# A two-helix minibinder against Pseudomonas DnaJ

The starting design was a 76-residue minibinder that laid two helices across a largely helical surface of its target, the molecular chaperone DnaJ from Pseudomonas.

Target sequence, possibly a single domain: MSDEEFIKRIEFLEKAILKHPDNIELIIKHADLIALKMKCDIELQKENTEKSIKLAEIEAQRQSTEHTNNTNFNINANNNSAATQQNYNNNWFGMQMHSLTQNAGMANHFISNCQNIMPYITNYTPVAFDHNQNAKPLLGIDKKD

Starting binder sequence: SEKPKRLKKILEELEENHKQVKKKEKKYKKKARRKSDDDDDDREDRIEKAFKRIEKALEYRIKQAEEILEKEEKKE

Backbone model:
Amino acid sequence: MSDEEFIKRIEFLEKAILKHPDNIELIIKHADLIALKMKCDIELQKENTEKSIKLAEIEAQRQSTEHTNNTNFNINANNNSAATQQNYNNNWFGMQMHSLTQNAGMANHFISNCQNIMPYITNYTPVAFDHNQNAKPLLGIDKKD
Amino acid sequence: SEKPKRLKKILEELEENHKQVKKKEKKYKKKARRKSDDDDDDREDRIEKAFKRIEKALEYRIKQAEEILEKEEKKE
């Protein structure tokens, strides 16, 4: 399930919950949708991590081959290899932080939208899932610069 | 150089989320029992299953964040 599809479905469901706070079925559907998205994100992150490892291995082999074929640029080859490794490490960390932040944000939105008239419910002001800022709430990790 | 600090912040957030999801589960299970129809057990069970899946995902994410934090603290 794509992030865009998830956002559309969760927005519709959360609006329905606000209109029908007595409807437990909507709360169950909300929890199911959140859990499904979290599971998908975890599985996607495992796949992306494996891909990043393979890409790092391919790039290391490419640089080793380039070094062998070009003996006059040993200093440049060493610098490129170090920079490439640093880029992979930063990208890997960024992917972990992004995925963790998305799931924490989804959990926060789920908790905030678990509204109930029961006496022990704290007052709740709906915090809309903010899609007007180009999905920034889902990307809690900004690009480094 | 701020990586462990960012991880600690998100780890704290995930742990709080886990606690709050458990609280909301109890609330909605109680609400399901109070409807007092013939489907009480089925509805309560469906709430438990749905919330437990979120709780398990958060538990996995907490463990994942802890492992990454340990790795980053060794670099420093």

On binder helix 1, Leu7 and Ile10 met target Met97, Val21 rested on target Ile111, and Tyr28 lay against target Ile27 and Cys114. Helix 2 ran back alongside it, placing arginines opposite target Glu25 and Asp32, Phe51 and Ile54 against target Phe110, and Ile68 against target Trp92 and Phe93.

All structures and binding effects described here were computed, and none has been tested by experiment. Each mutant was built on and compared with the current lead, initially the starting design.

## Contacts along both helices

The predicted effect of K31R+R34K+R61Y was negative. Binder Arg61 had packed against target Ile42 and Leu100 and hydrogen-bonded to target Ser99 and Asn103, an arrangement that a rigid tyrosine may struggle to reproduce. Binder Lys31 had touched target Ile24, while Arg34 had no steady partner. The mutant could not be placed reliably, so the two conservative substitutions could not be cleared of blame.

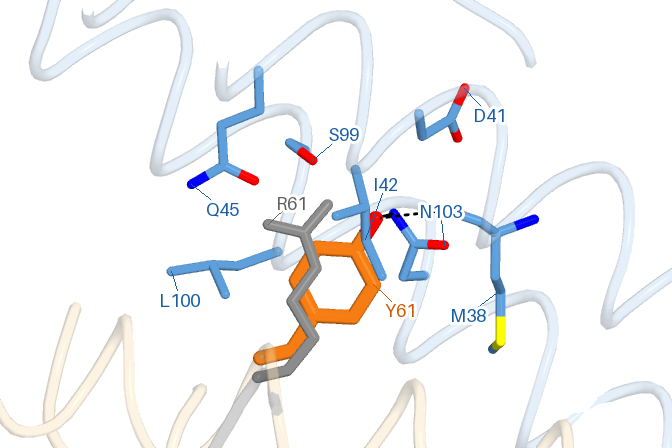
R61Y is shown near target Ile42, Ser99, Leu100 and Asn103, with the old side chain gray, the new one orange and target residues blue. Only one of the repeated predictions is pictured each time, with dashes for its possible hydrogen bonds; the description keeps to bonds found in a majority of the models.

Y28F+A32R+L58F had a strongly negative predicted effect, and its binding position was uncertain. Y28F removed the hydroxyl available to hydrogen-bond with the backbone of target Cys114. The other substitutions added bulk where binder Ala32 had grazed target Ile24 and binder Leu58 had met target Ala107, so crowding was also possible.

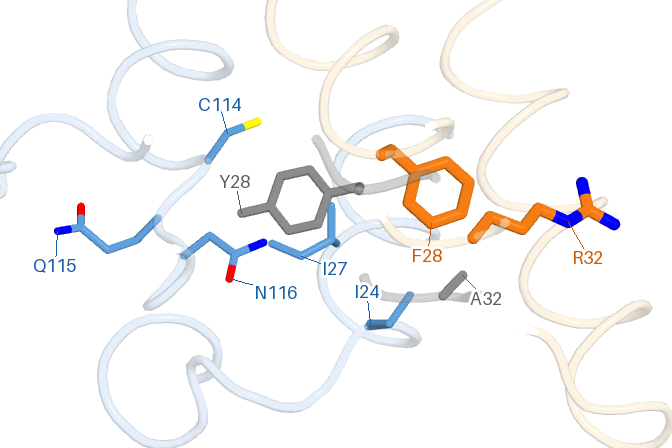
Y28F and A32R are overlaid on the current lead's pose near target Ile24, Ile27 and Cys114.

For K3P+V21E+F51W, the predicted effect was also strongly negative. No dependable pose emerged, but each substitution carried a plausible cost. Proline removed the lysine that had contacted target Asn90 and Phe93, glutamate brought charge to the nonpolar contact with target Ile111, and tryptophan enlarged a ring already fitted among target Ile27, Ala31 and Phe110.

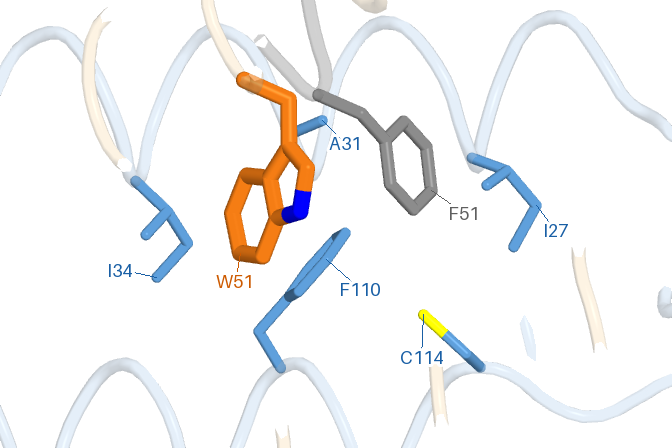
F51W is superimposed on the current lead's pose beside target Ile27, Ala31 and Phe110.

Y28F+R53D+A65F gave a strongly negative predicted effect, with no well-defined complex. Besides losing the tyrosine hydroxyl, the binder exchanged its salt bridge to target Asp32 for a potentially repulsive pair of acids. It also gained a large ring where its small Ala65 had met target Leu100. These possible costs could not be separated.

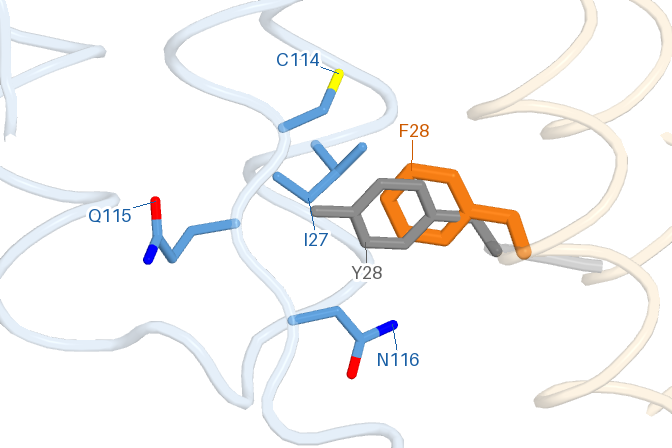
Y28F is laid onto the current lead's pose near target Ile27 and Cys114.

## The binding face of helix 1

The predicted effect of R6Q+Y28G was strongly negative. Binder Arg6 had lain against target Met97, and glutamine offered a shorter chain. Glycine removed the whole ring that had covered target Ile27 and Cys114, and it also tends to destabilize helices. The new contacts could not be assigned.

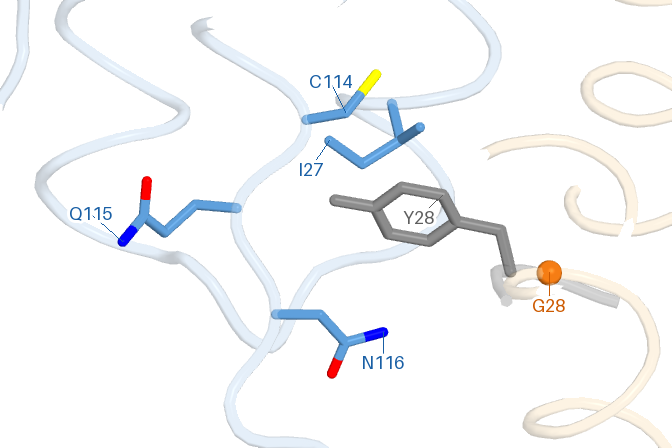
Y28G is overlaid on the current lead's pose beside target Ile27 and Cys114.

E13R alone produced a strongly negative predicted effect. Binder Glu13 had touched target Ala104 and hydrogen-bonded to target Asn108. The longer, oppositely charged arginine may have fitted poorly there or disturbed an already lysine-rich helix, although no reliable pose was available to support either explanation.

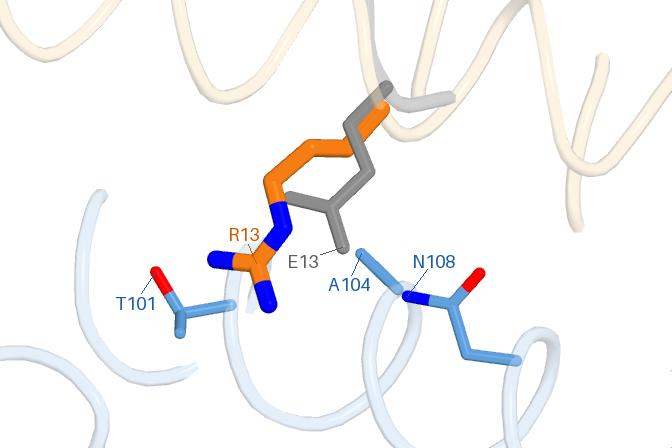
E13R is placed on the current lead's pose near target Thr101, Ala104 and Asn108.

With N17F+K26A, the predicted effect was strongly negative and the pose unresolved. Binder Asn17 had hydrogen-bonded to the backbone of target Ala104 while fitting against target Ala107 and Ile111. Phenylalanine is larger and cannot make that bond. Since binder Lys26 had no consistent target contact, N17F was the likelier cause, though it was not isolated.

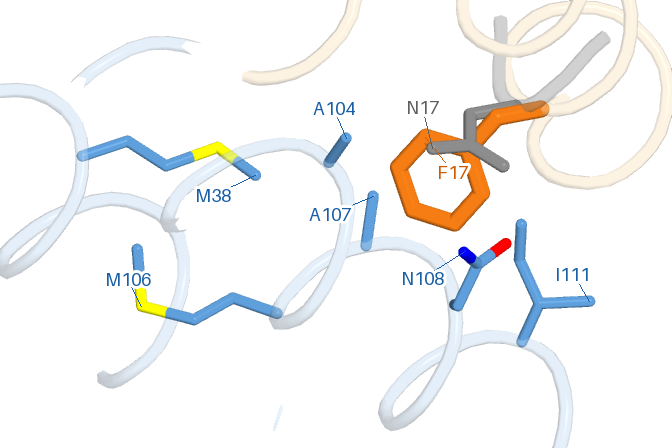
N17F is superimposed on the current lead's pose among target Ala104, Ala107 and Ile111.

The single substitution Y28A had a strongly negative predicted effect and left no convincing placement. Alanine favors helices, so the loss probably came from removing the tyrosine's interactions with target Ile27 and Cys114. A methyl group was apparently too little for this site.

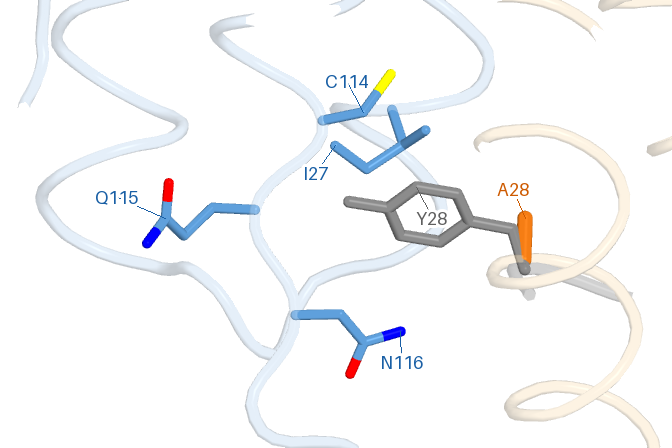
Y28A is laid onto the current lead's pose next to target Ile27 and Cys114.

## The start of helix 2

For R43M, the predicted effect was positive. Binder Arg43 had packed against target Ile24 and formed a salt bridge with target Glu25. Methionine gave up the bridge but lay against both residues, suggesting that a nonpolar chain suited this spot. Farther along, binder Arg61 and Gln64 gained hydrogen bonds to target Gln45, which may also have contributed. This mutant became the current lead.

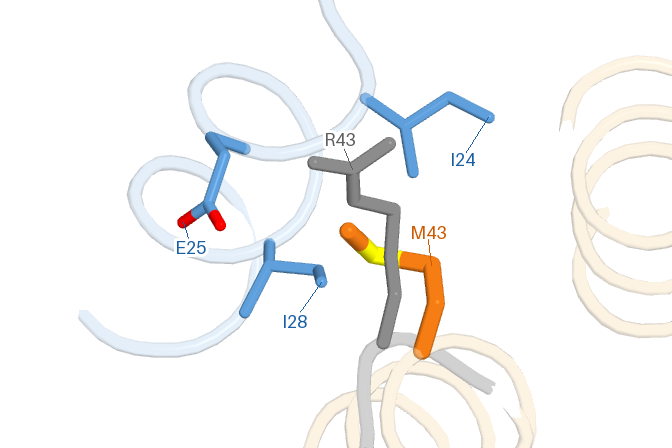
R43M is shown beside target Ile24, Glu25 and Ile28.

## The central surface and its flanks

L58A+R61Q had a strongly negative predicted effect. In the current lead, Leu58 touched target Met38 and Ala107, while binder Arg61 spanned target Ile42 and Leu100 and hydrogen-bonded to target Gln45, Ser99 and Asn103. Shortening both side chains may have hollowed out the central packing, but the mutant's pose was too uncertain to confirm this.

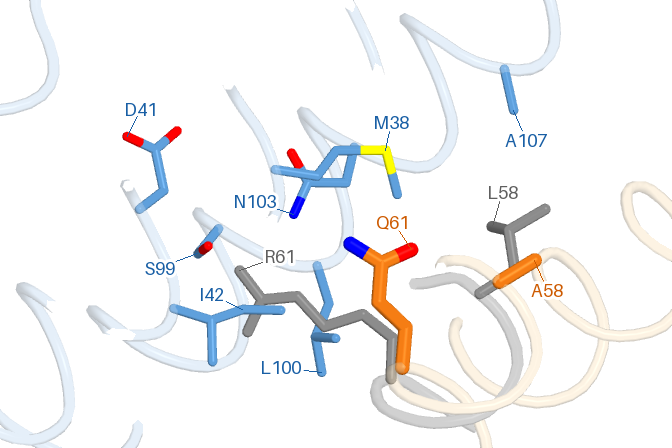
L58A and R61Q are shown with target Met38, Ile42, Leu100, Asn103 and Ala107.

The predicted effect of V21K was strongly negative, again without a trustworthy pose. Lysine replaced a compact hydrophobic contact to target Ile111 with a long, charged chain. Together with the earlier mutant containing V21E, this suggested that the site tolerated neither charge, although only lysine was tested alone.

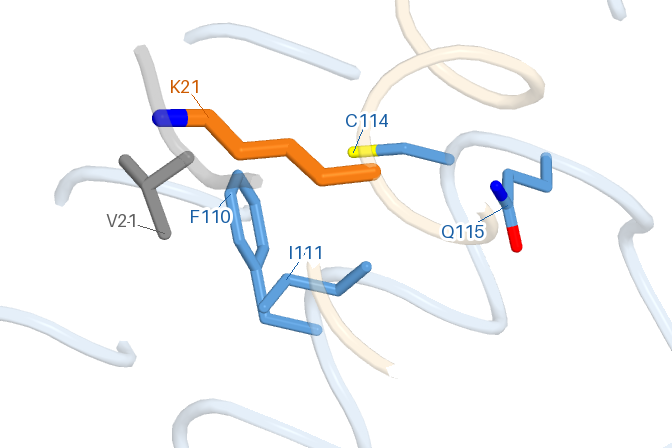
V21K is overlaid on the current lead's pose near target Phe110, Ile111 and Cys114.

I10H+A50K+I68M likewise gave a strongly negative predicted effect. Histidine added polarity where binder Ile10 had met target Met97, Leu100 and Thr101. Lysine needed more room than binder Ala50, which had brushed target Ile28, Ala31 and Asp32. Methionine replaced a branched chain against target Trp92 and Phe93. With no settled pose, the responsible substitution remained unknown.

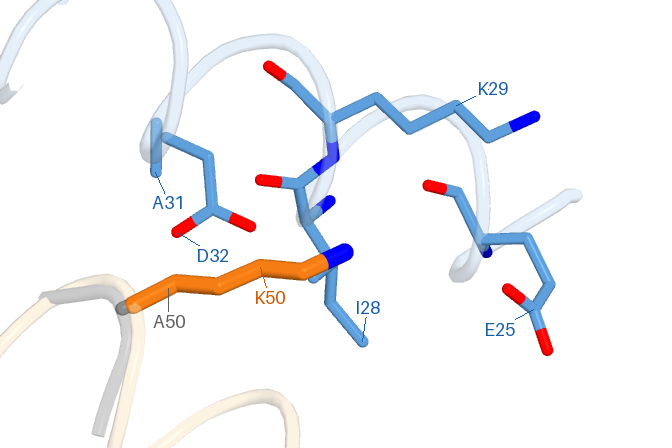
A50K is placed on the current lead's pose beside target Ile28, Ala31 and Asp32.

## Charged and nonpolar contacts on helix 2

For I47L+R53F, the predicted effect was strongly negative. Binder Leu47 kept the contact with target Ile28 but no longer reached target Ile24, and binder Arg46 lost its packing against target Ile28. The new Phe53 only grazed target Ala35, whereas arginine had paired with target Asp32. Losing that salt bridge for so little packing was a plausible cause, though not an isolated one.

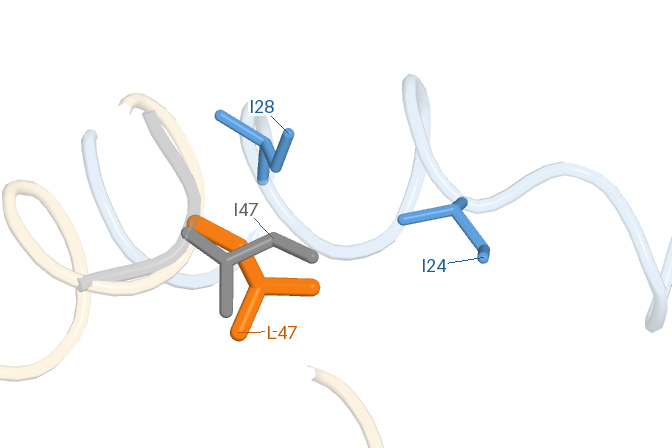
I47L is shown with target Ile24 and Ile28.

The predicted effect of R61L was roughly neutral, and the current lead was retained. Leucine packed against target Ile42, Leu100 and Asn103 without any of the arginine's hydrogen bonds, and binder Gln64 also lost its bonds to target Gln45 and Gln96. Aliphatic packing thus appeared able to compensate for the polar network. The earlier tyrosine and glutamine may have supplied it less well, but both had come with other substitutions.

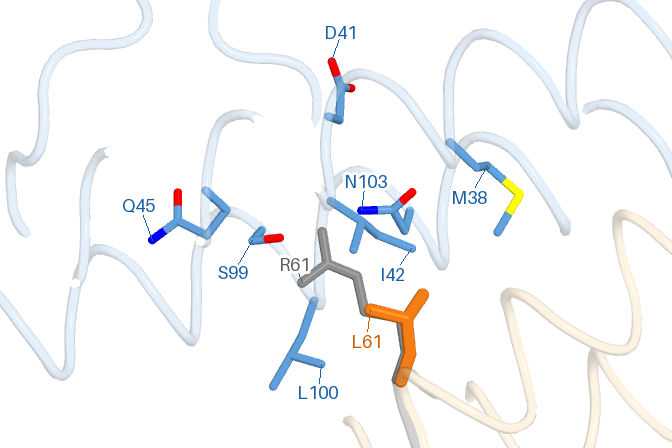
R61L is shown among target Ile42, Gln45, Ser99, Leu100 and Asn103.

M43L+I47V had a positive predicted effect and was carried forward. Binder Leu43 kept target Ile24 but released target Glu25, while binder Val47 retained only target Ile28. Binder Ala50 now packed against target Ile28 as binder Arg46 left it, and binder Phe51 lost contact with target Ala31. The shorter chains may have let the helix settle differently, but the contacts alone did not explain the gain.

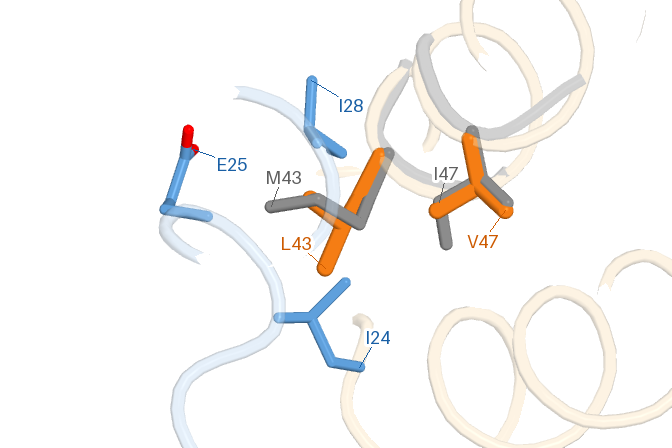
M43L and I47V are shown beside target Ile24, Glu25 and Ile28.

## Lysines along helix 1

With K9T+K24L+K35Q, the predicted effect was positive, and all three substitutions were kept. Binder position 9 had no steady target contact before or after, and Gln35 preserved the lysine's hydrogen bond to the backbone of target Asp22. Binder Leu24 packed against target Ile111 and Cys114, whereas lysine had touched target Cys114 and Gln115. This hydrophobic pairing was a plausible source of the gain, although K24L was not tested alone. Binder Arg46 regained target Ile28, and binder Tyr28 added packing against target Ile24 and Met118 while losing its backbone hydrogen bond, which therefore seemed dispensable.

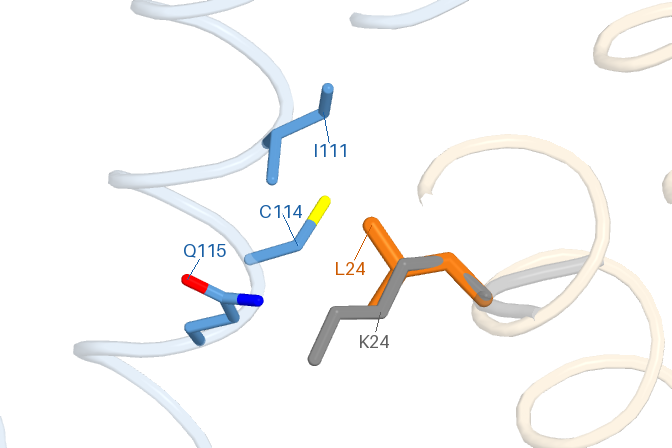
K24L is shown with target Ile111, Cys114 and Gln115.

## The complete interface

This last mutant was the best design overall. It differed from the start by K9T+K24L+K35Q+R43L+I47V, with a strongly positive combined predicted effect and a confidently modeled interface.

Final binder sequence: SEKPKRLKTILEELEENHKQVKKLEKKYKKKARRQSDDDDDDLEDRVEKAFKRIEKALEYRIKQAEEILEKEEKKE

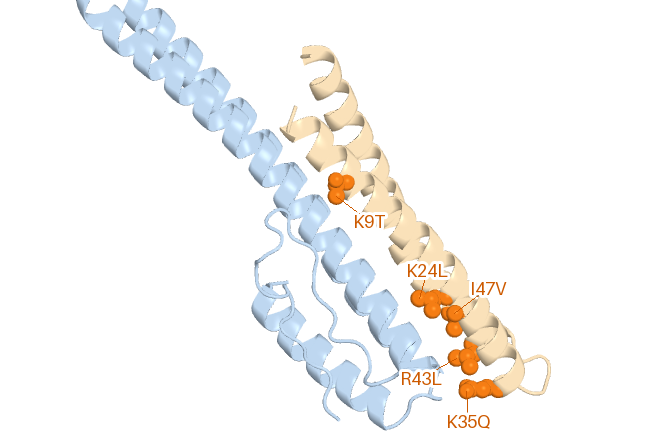
The final complex is shown with the target pale blue, the binder pale orange and the side chains that differ from the start as orange spheres.

The predictions favored a long hydrophobic binding face. In the final model, binder Leu7, Ile10 and Ile68 covered the region around target Phe93 and Met97, and binder Val21 and Leu24 covered target Ile111. Binder Phe51 and Ile54 met target Phe110, while binder Leu58 bridged target Met38 and Ala107. The large ring of Tyr28 was preferred beside target Ile27 and Cys114, as were compact aliphatic chains at binder positions 43 and 47, facing target Ile24 and Ile28.

The favored designs also kept binder Asn17 against the backbone of target Ala104, and binder Arg46 and Arg53 opposite target Glu25 and Asp32. Binder position 61 accepted arginine or leucine. The clearest changes to avoid were arginine at 13, lysine at 21 and alanine at 28. Less certainly, because they came in combinations, the predictions also disfavored added bulk at binder positions 17, 50, 51, 58 and 65, and the loss of Arg53.